How does a small helical protein grip a surface that mixes greasy side chains, flexible lysines and a glycine-rich loop? Nonpolar groups need covering, while any charge or backbone group that becomes buried needs a partner. This is the problem posed by the UPF0178 protein DYE49_07520 from Treponema, the target of a 65-residue minibinder. All structures and binding effects here come from computation, and none is an experimental finding.

Target sequence: MNETKIWVDADNCPQAVREVILNKAKSFGLKVTYAANRIIPFAFEDPLFTMHVCPETAGAADDYIVSQATEDDIVITKDIPLAQRLIDRKITVINDRGTVFDQKKIQYMMEERELSMQMAALGLKKGAGWSVFGKKELAAFSKTFCNILYQKGYKTPVL

Starting binder: GPEEFEIEQIVVEPGMTEDELEDYNDFVIAQIRDFLKTGRPMTPSERASFNSHLDAIEKVYLAKQ

Folding the sequences together gives this model.
């Protein structure tokens, strides 16, 4: 089993989520890479944290993450096409609300996205509850992220 | 008009839990899905009715945050 690396699709990842990722990664001595089309600052510096700036072409950050991530790694993204590509390769993928992607979840989310587009075309509003990001959502992410690290054997922080 | 779509009305109370609000939202969404099967344009009255329900749910949900 190789050491877990953490890949963050950082263009749309909330600052609070990124901070949880960095704090946990530091406590276990894990590498973190941000992938984005611009520099996304780390809340704090560490030799294990790397900013990878991708071209602004569509899908460049996605392509990079798919090319680098392995089955031992964790990818944080809310991008459904990227999540599909990664789970096809048996790579662990979670979103900023602590949802662990699998094929059933992806299908559900694609159907919701299609419905949202159809509702917008009708002039309808989407309900607000699931679009809000706050303390409840951050706690859910933190719980899921910690549980995944625990299951991968990361139970005792390093010094 | 010549093709009716009946929108079931809901009453959203300030004391509803997040789970109850989610259930009501799912119910409104299910009706919108049924409307989409008709294939016709939505009337201003139908749009206002659906949006009134969605707004009511949102208002109570945000008050709990």
């Amino acid at each position: 089993m190789n050491e877990t690396k953490i890949w963050v699709d950082a263009d749309n990842c909330p600052q609070a989520v990124r901070e949880v990722i960095l704090n946990k990664a530091k406590s276990f001595g894990l590498k973190v890479t941000y992938a984005a089309n611009r520099i996304i600052p780390f809340a704090f510096e560490d030799p294990l944290f790397t900013m990878h700036v991708c071209p602004e072409t569509a899908g460049a950050a996605d392509d990079y993450i798919v090319s680098q991530a392995t089955e031992d790694d964790i990818v944080i993204t809310k991008d459904i096409p990227l999540a599909q590509r990664l789970i096809d390769r048996k790579i662990t993928v979670i979103n900023d609300r602590g949802t662990v992607f699998d094929q059933k979840k992806i299908q559900y989310m694609m159907e919701e996205r299609e419905l949202s587009m159809q509702m917008a075309a009708l002039g309808l509003k989407k309900g607000a509850g699931w679009s809000v990001f706050g303390k409840k959502e951050l706690a859910a992410f933190s719980k899921t992220f910690c549980n995944i690290l625990y299951q991968k054997g990361y139970k005792t922080p390093v010094l | 008009g010549p093709e009716e779509f009946e929108i079931e009305q809901i009453v959203v109370e300030p004391g509803m839990t997040e789970d109850e609000l989610e259930d009501y939202n799912d119910f409104v969404i299910a009706q919108i899905r049924d409307f989409l099967k008709t294939g016709r344009p939505m009337t201003p009255s139908e749009r206002a009715s659906f949006n009134s329900h969605l707004d009511a749910i949102e208002k109570v949900y945000l008050a709990k945050q």

Residues numbered above 100 belong to the target, and all others to the binder. Each mutant is made from, and compared with, the incumbent, the best design so far.

Binder R33, in helix 1, rests against target L115. Is R33M likely to hurt the interaction?

Prediction: Yes, it likely does. Methionine still touches L115, so the contacts do not explain the drop, though losing the positive charge may matter.

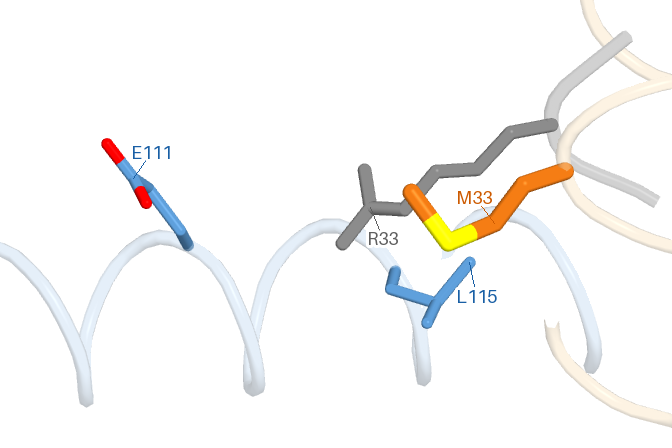
R33M beside target E111 and L115, with the old side chain gray, the new one orange and target residues blue. Dashes in these pictures mark polar contacts in a single prediction; the text counts only contacts that most of the models share.

In helix 1, N25 touches W130 and L36 touches Q118 and L122. In helix 2, R47 lies against G123 and hydrogen-bonds to the L122 backbone. Does N25Y/L36I/R47Q raise, lower or preserve binding?

Prediction: It raises binding, and this mutant becomes the incumbent. I36 and Q47 keep the same partners, while Y25 contacts W130 and adds a hydrogen bond to the G127 backbone. D19 and E22 replace E18 in pairing with K136. Tyrosine's reach into the loop is a plausible benefit, but the three mutations share the credit.

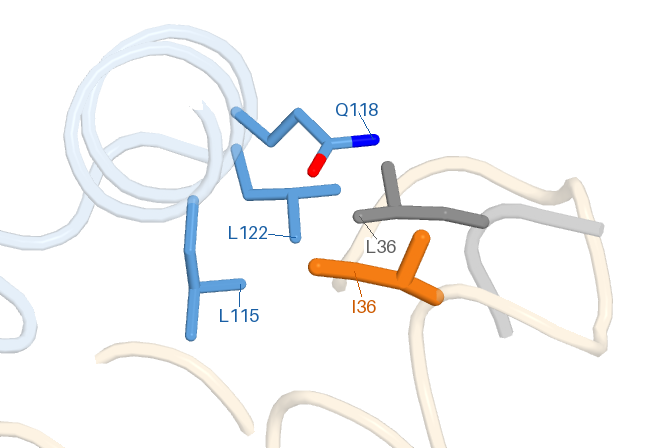
L36I with target L115, Q118 and L122.

E22 touches W130 and pairs with K136, close to the like-charged E137. In helix 2, L54 contacts K126 and L62 contacts V132. Would one expect E22A/L54E/L62S to bind less well?

Prediction: Yes, much less well, and no reliable bound arrangement emerges. Removing a salt bridge and two nonpolar side chains together may cost too much.

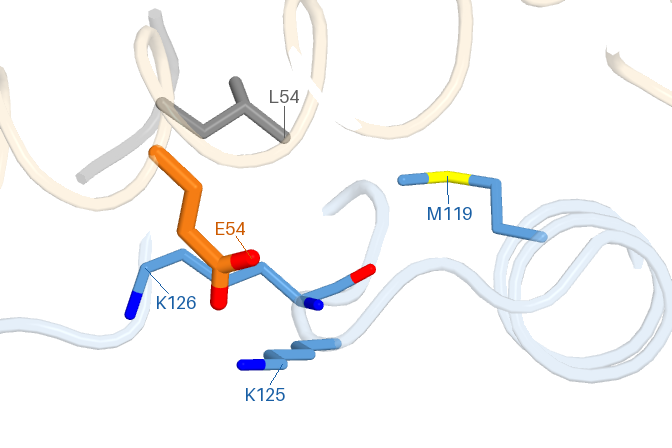
L54E overlaid on the earlier pose, near target M119, K125 and K126.

Along helix 2, F50 grazes L124 and I57 touches W130. E58 contacts W130 and V132, pairs with K126 and hydrogen-bonds to S131. Does F50L/I57N/E58A leave binding better or worse?

Prediction: Far worse. L50 meets L124 and N57 hydrogen-bonds to W130, but A58 reaches only G127, and the salt bridges to K136 disappear. The gains apparently cannot replace the lost charge pairs.

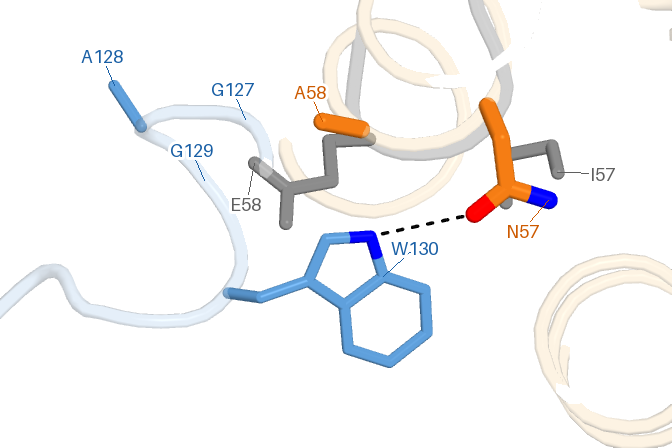
E58A and I57N by target G127 to W130, with the old binder overlaid on the new pose.

V11, in a loop, has no stable target contact, and Y25 holds G127 and W130. Y61, in helix 2, touches W130 and V132 and hydrogen-bonds to E137. What does V11K/Y25F/Y61E do to binding?

Prediction: It weakens binding greatly. F25 keeps W130 but lacks the hydroxyl to bond with G127, and neither K11 nor E61 engages the target. Either tyrosine could account for the loss, and E137 may also repel the new glutamate.

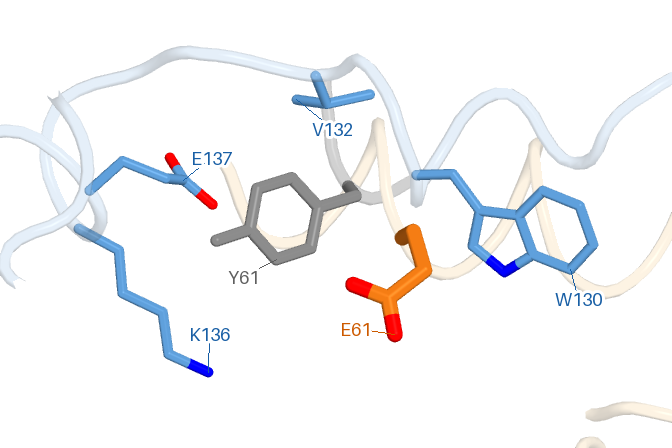
Y61E with target W130, V132, K136 and E137.

E22 reaches from helix 1 to W130 and K136. Is the binder worse after E22D?

Prediction: Yes, it binds worse. Aspartate makes no lasting contact, and D19 loses K136, although E18 picks it up. The charge is unchanged, so the shorter reach is the likely cause.

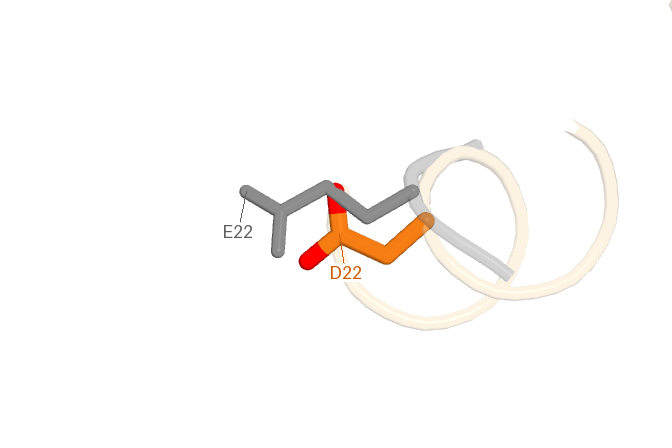
E22D, with the old binder overlaid on the new pose and no target residue close enough to show.

I29, in helix 1, sits against M119 and A128. Is I29M likely to harm the interaction?

Prediction: Yes, severely. Methionine keeps M119 but trades A128 for L115, and L54 loses K126. Compact, branched isoleucine may seat the target loop better than a flexible chain does.

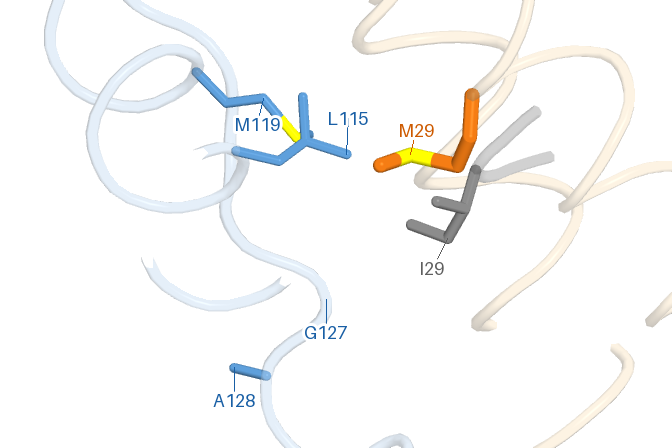
I29M among target L115, M119, G127 and A128.

M42, in the loop between the helices, covers L122 and L124. F50 skims L124, and Y61 meets W130, V132 and E137. Does M42L/F50M/Y61R raise, lower or preserve binding?

Prediction: It lowers binding sharply. L42 keeps both leucines and M50 touches L124, but R61 finds no steady partner, and the Y25 bond to G127 goes. Losing the ring at 61 is a likely contributor, though it is not tested alone.

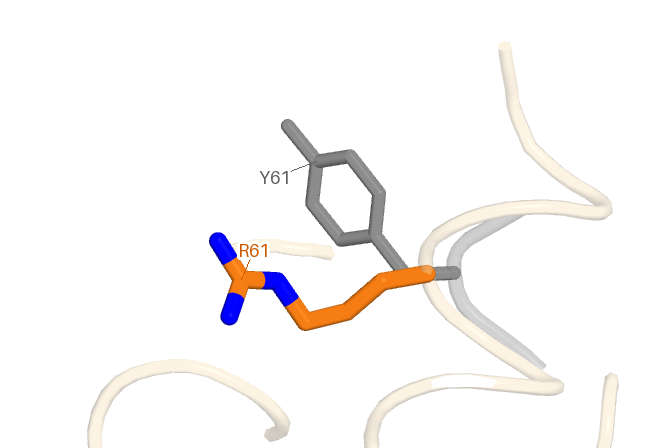
Y61R, with the old binder overlaid on the new pose and no target residue near enough to draw.

I29 spans M119 and A128. Would one anticipate weaker binding from I29Q?

Prediction: Yes, weaker binding is anticipated. Glutamine touches only L115, and the E58 salt bridge to K126 is lost. An amide probably suits this nonpolar spot poorly, although the contacts do not show why it costs less than methionine.

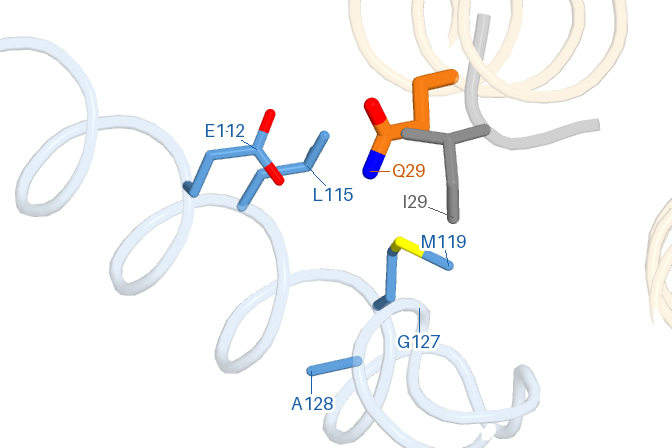
I29Q near target L115, M119 and A128.

Y25 holds G127 and W130, I29 meets M119 and A128, and F50 brushes L124. Is binding better or worse with Y25P/I29L/F50G?

Prediction: Much worse. P25 touches W130 without bonding to G127, L29 swaps A128 for W130, and G50 remains marginal. Proline and glycine may also destabilize their helices.

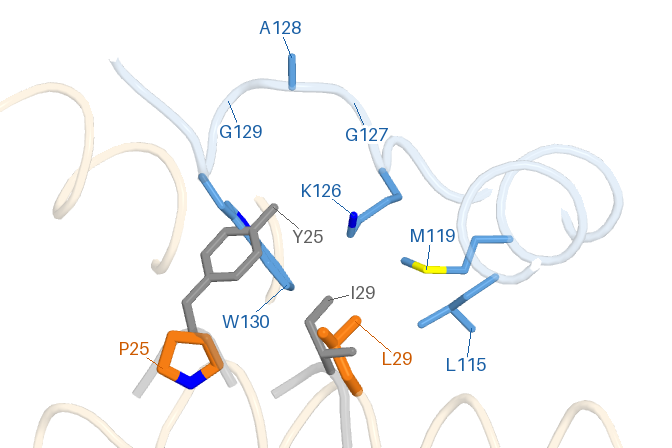
I29L and Y25P with target M119, G127, A128 and W130.

Across from Y25 and I29, which hold the target loop and M119, N51 of helix 2 touches L124 and hydrogen-bonds to the K125 backbone. What does Y25L/I29Y/N51Y do to binding?

Prediction: It weakens binding substantially. L25 touches W130, Y29 meets L115 and M119, and Y51 rests on K125. The backbone bonds from 25 and 51 both vanish, and nonpolar contact seems a poor substitute.

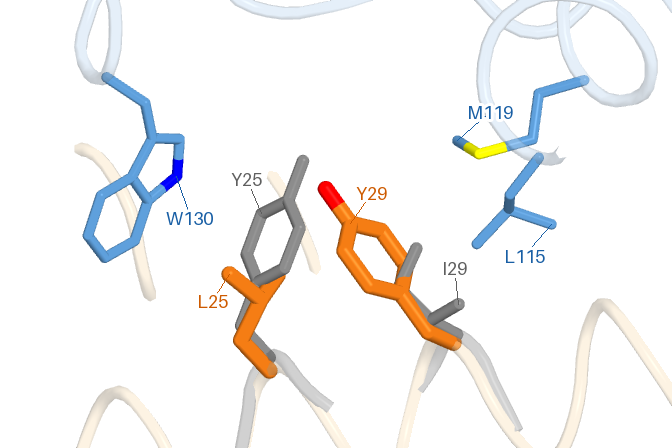
I29Y and Y25L by target L115, M119 and W130, with the old binder overlaid on the new pose.

L54 lies against K126. Does L54R make the binder worse than the incumbent?

Prediction: Yes, far worse, and the complex cannot be modelled with confidence. Leucine can lie along a lysine's hydrocarbon stem, whereas arginine would bring positive charge near K125 and K126. Since the mutant carrying glutamate here also fares badly, nonpolar character may matter as well.

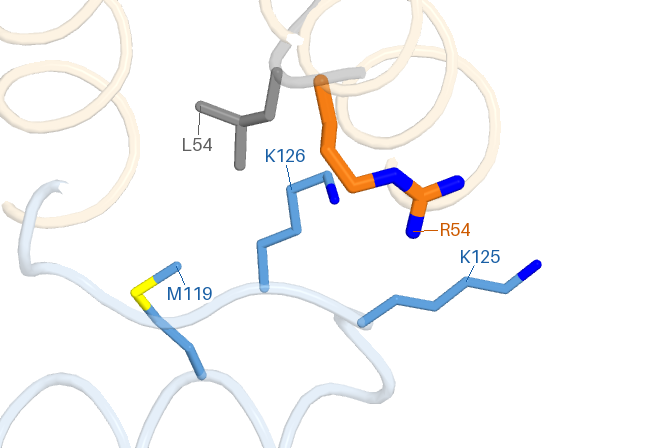
L54R overlaid on the earlier pose, near target M119, K125 and K126.

L62, near the end of helix 2, touches V132. Is L62V likely to hurt the interaction?

Prediction: No, it should help, and this mutant becomes the incumbent. Valine touches the same V132. A smaller nonpolar group may fit more comfortably, but the contacts leave the gain unexplained.

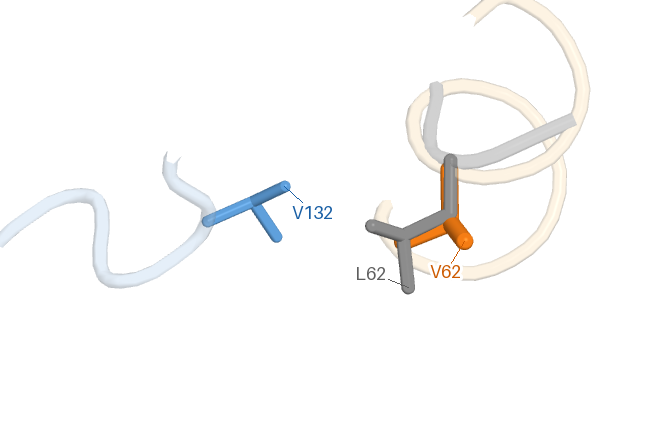
L62V beside target V132.

R33 now only grazes L115. Does R33Y raise, lower or preserve binding?

Prediction: It lowers binding greatly. Tyrosine settles against L115, but D19 and E22 both lose K136. As with methionine, offering L115 a less polar partner does not appear to pay for removing arginine.

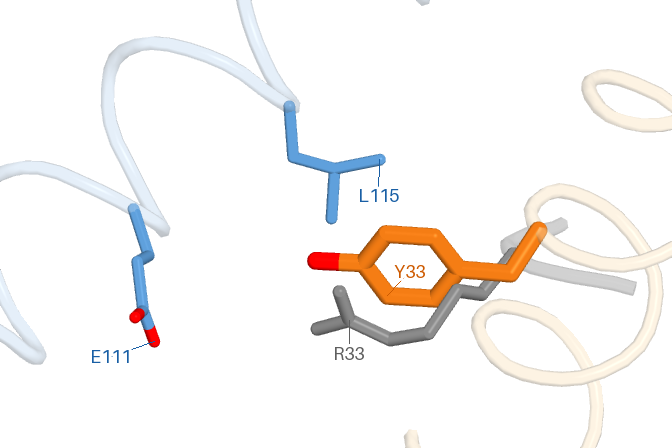
R33Y beside target E111 and L115.

Y25 lies against W130 and bonds to the G127 backbone. Would one expect Y25Q to bind less well?

Prediction: Yes, far less well. Glutamine holds no steady contact, and I29 loses A128. This single mutation shows that the model depends on the tyrosine, probably for its combination of ring, reach and hydroxyl.

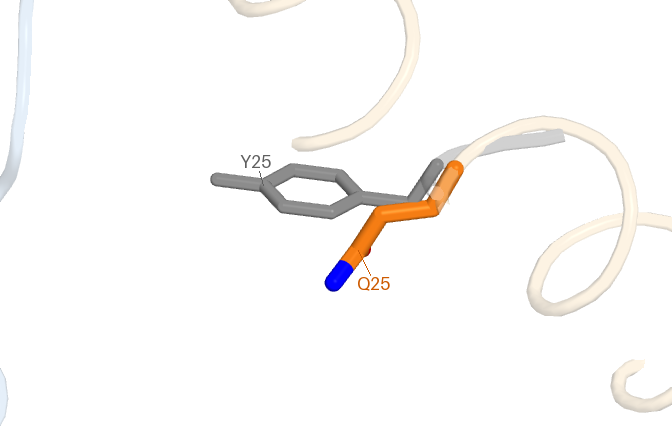
Y25Q, with the old binder overlaid on the new pose and no target residue within drawing range.

E18, in helix 1, has only slight contact with K136. Y25 holds G127 and W130, and L54 touches K126. Does E18V/Y25N/L54F leave binding better or worse?

Prediction: Far worse. V18 makes no stable contact, N25 keeps only W130, and F54 moves to M119 and G127. The missing tyrosine is a likely factor, though the other mutations may contribute.

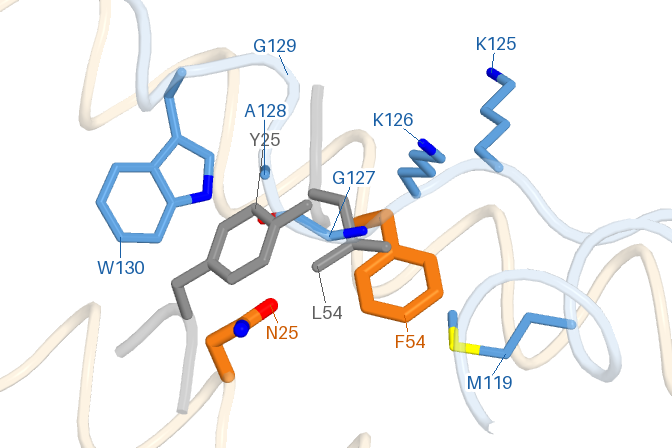
Y25N and L54F with target M119, K126, G127 and W130.

Y25 bonds to the G127 backbone and Q47 to that of L122, while D55, in helix 2, grazes K126. What does Y25Q/Q47A/D55I do to binding?

Prediction: It weakens binding greatly, and the binder shifts position. Q25 touches W130, A47 scarcely reaches L122 and L124, and I55 has no steady partner. Y25Q alone is already very costly, so little can be inferred about the other two.

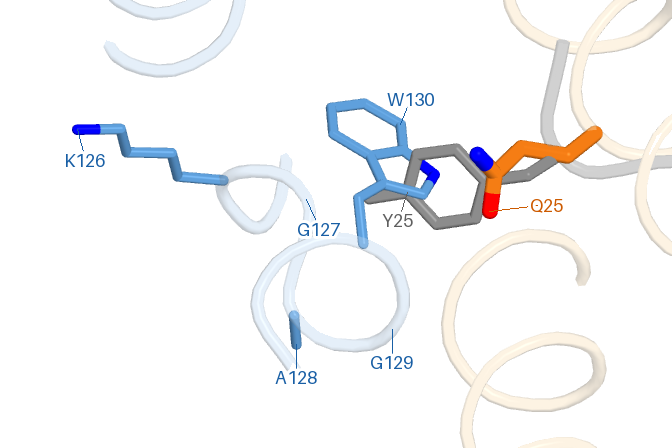
Y25Q near target K126 to W130.

E58 touches V132 and forms a salt bridge with K126. Is the binder worse after E58Y?

Prediction: Yes, much worse. Tyrosine contacts only G129, and D19 and E22 lose K136. Together with the mutant carrying alanine here, this suggests that a negative charge facing K126 helps position the loop.

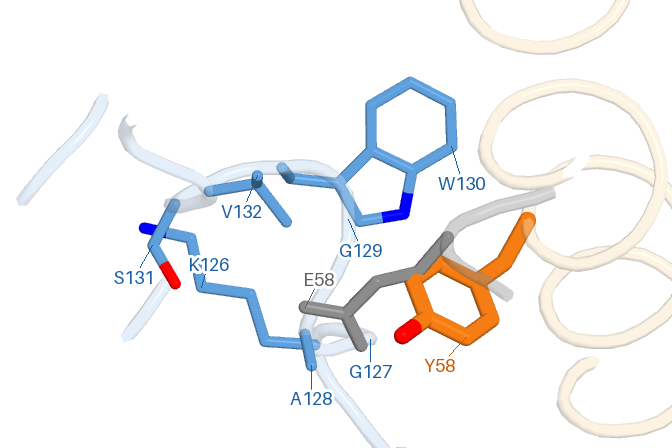
E58Y along target K126 to V132.

I32, in helix 1, covers M119 and L124. R33 skims L115, and R40, in the connecting loop, skims L122. Is I32T/R33S/R40E likely to hurt the interaction?

Prediction: Yes, badly, and no dependable pose is found. Threonine may cover the greasy patch poorly, but two arginines are removed as well, so the cause is uncertain.

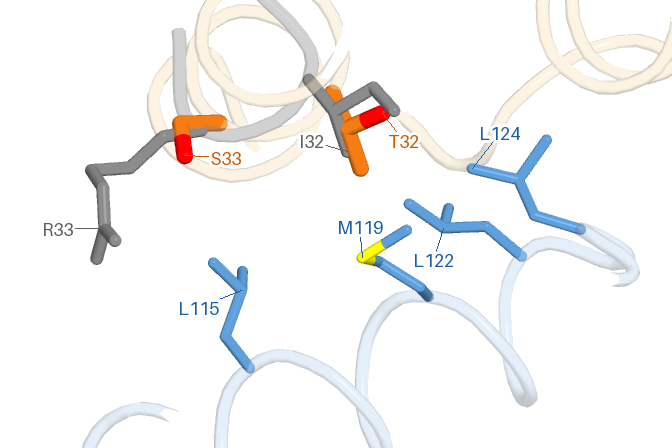
I32T and R33S overlaid on the earlier pose, near target L115, M119, L122 and L124.

The best design overall carries N25Y/L36I/R47Q and L62V. Its interface is modelled with confidence, and it is predicted to bind far better than the start.

Final binder: GPEEFEIEQIVVEPGMTEDELEDYYDFVIAQIRDFIKTGRPMTPSEQASFNSHLDAIEKVYVAKQ

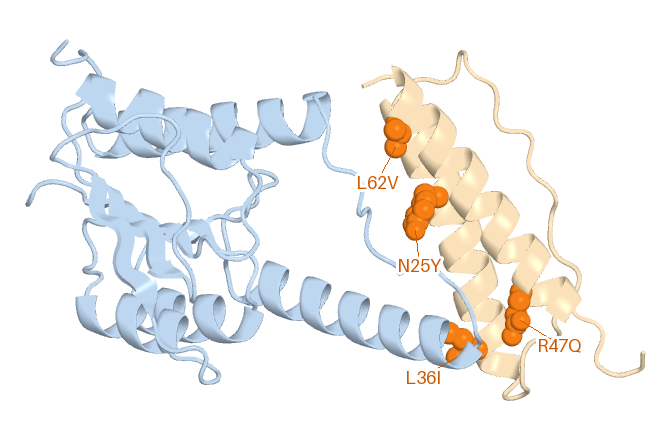
The final complex, with the target pale blue, the binder pale orange and side chains that differ from the start as orange spheres.

For this target, the predictions favor a nonpolar face of I29, I32, F35, I36 and M42 over the patch formed by M119, L122 and L124, with isoleucine at 29 also reaching A128. Along the target loop they favor tyrosine at 25 for G127 and W130, leucine at 54 against K126, and valine over leucine at 62 against V132. I57 and Y61 add cover for W130, and Y61 also bonds to E137, though neither position is tested alone.

The favored design bonds to exposed target backbone through the amides of Q47, N51 and Q65. It meets the lysines with acids, E58 for K126 and D19 and E22 for K136, and 22 appears to need glutamate's length. The predictions argue against replacing Y25 or I29, putting positive charge at 54, removing the charge at 58, or trading R33 for a less polar residue.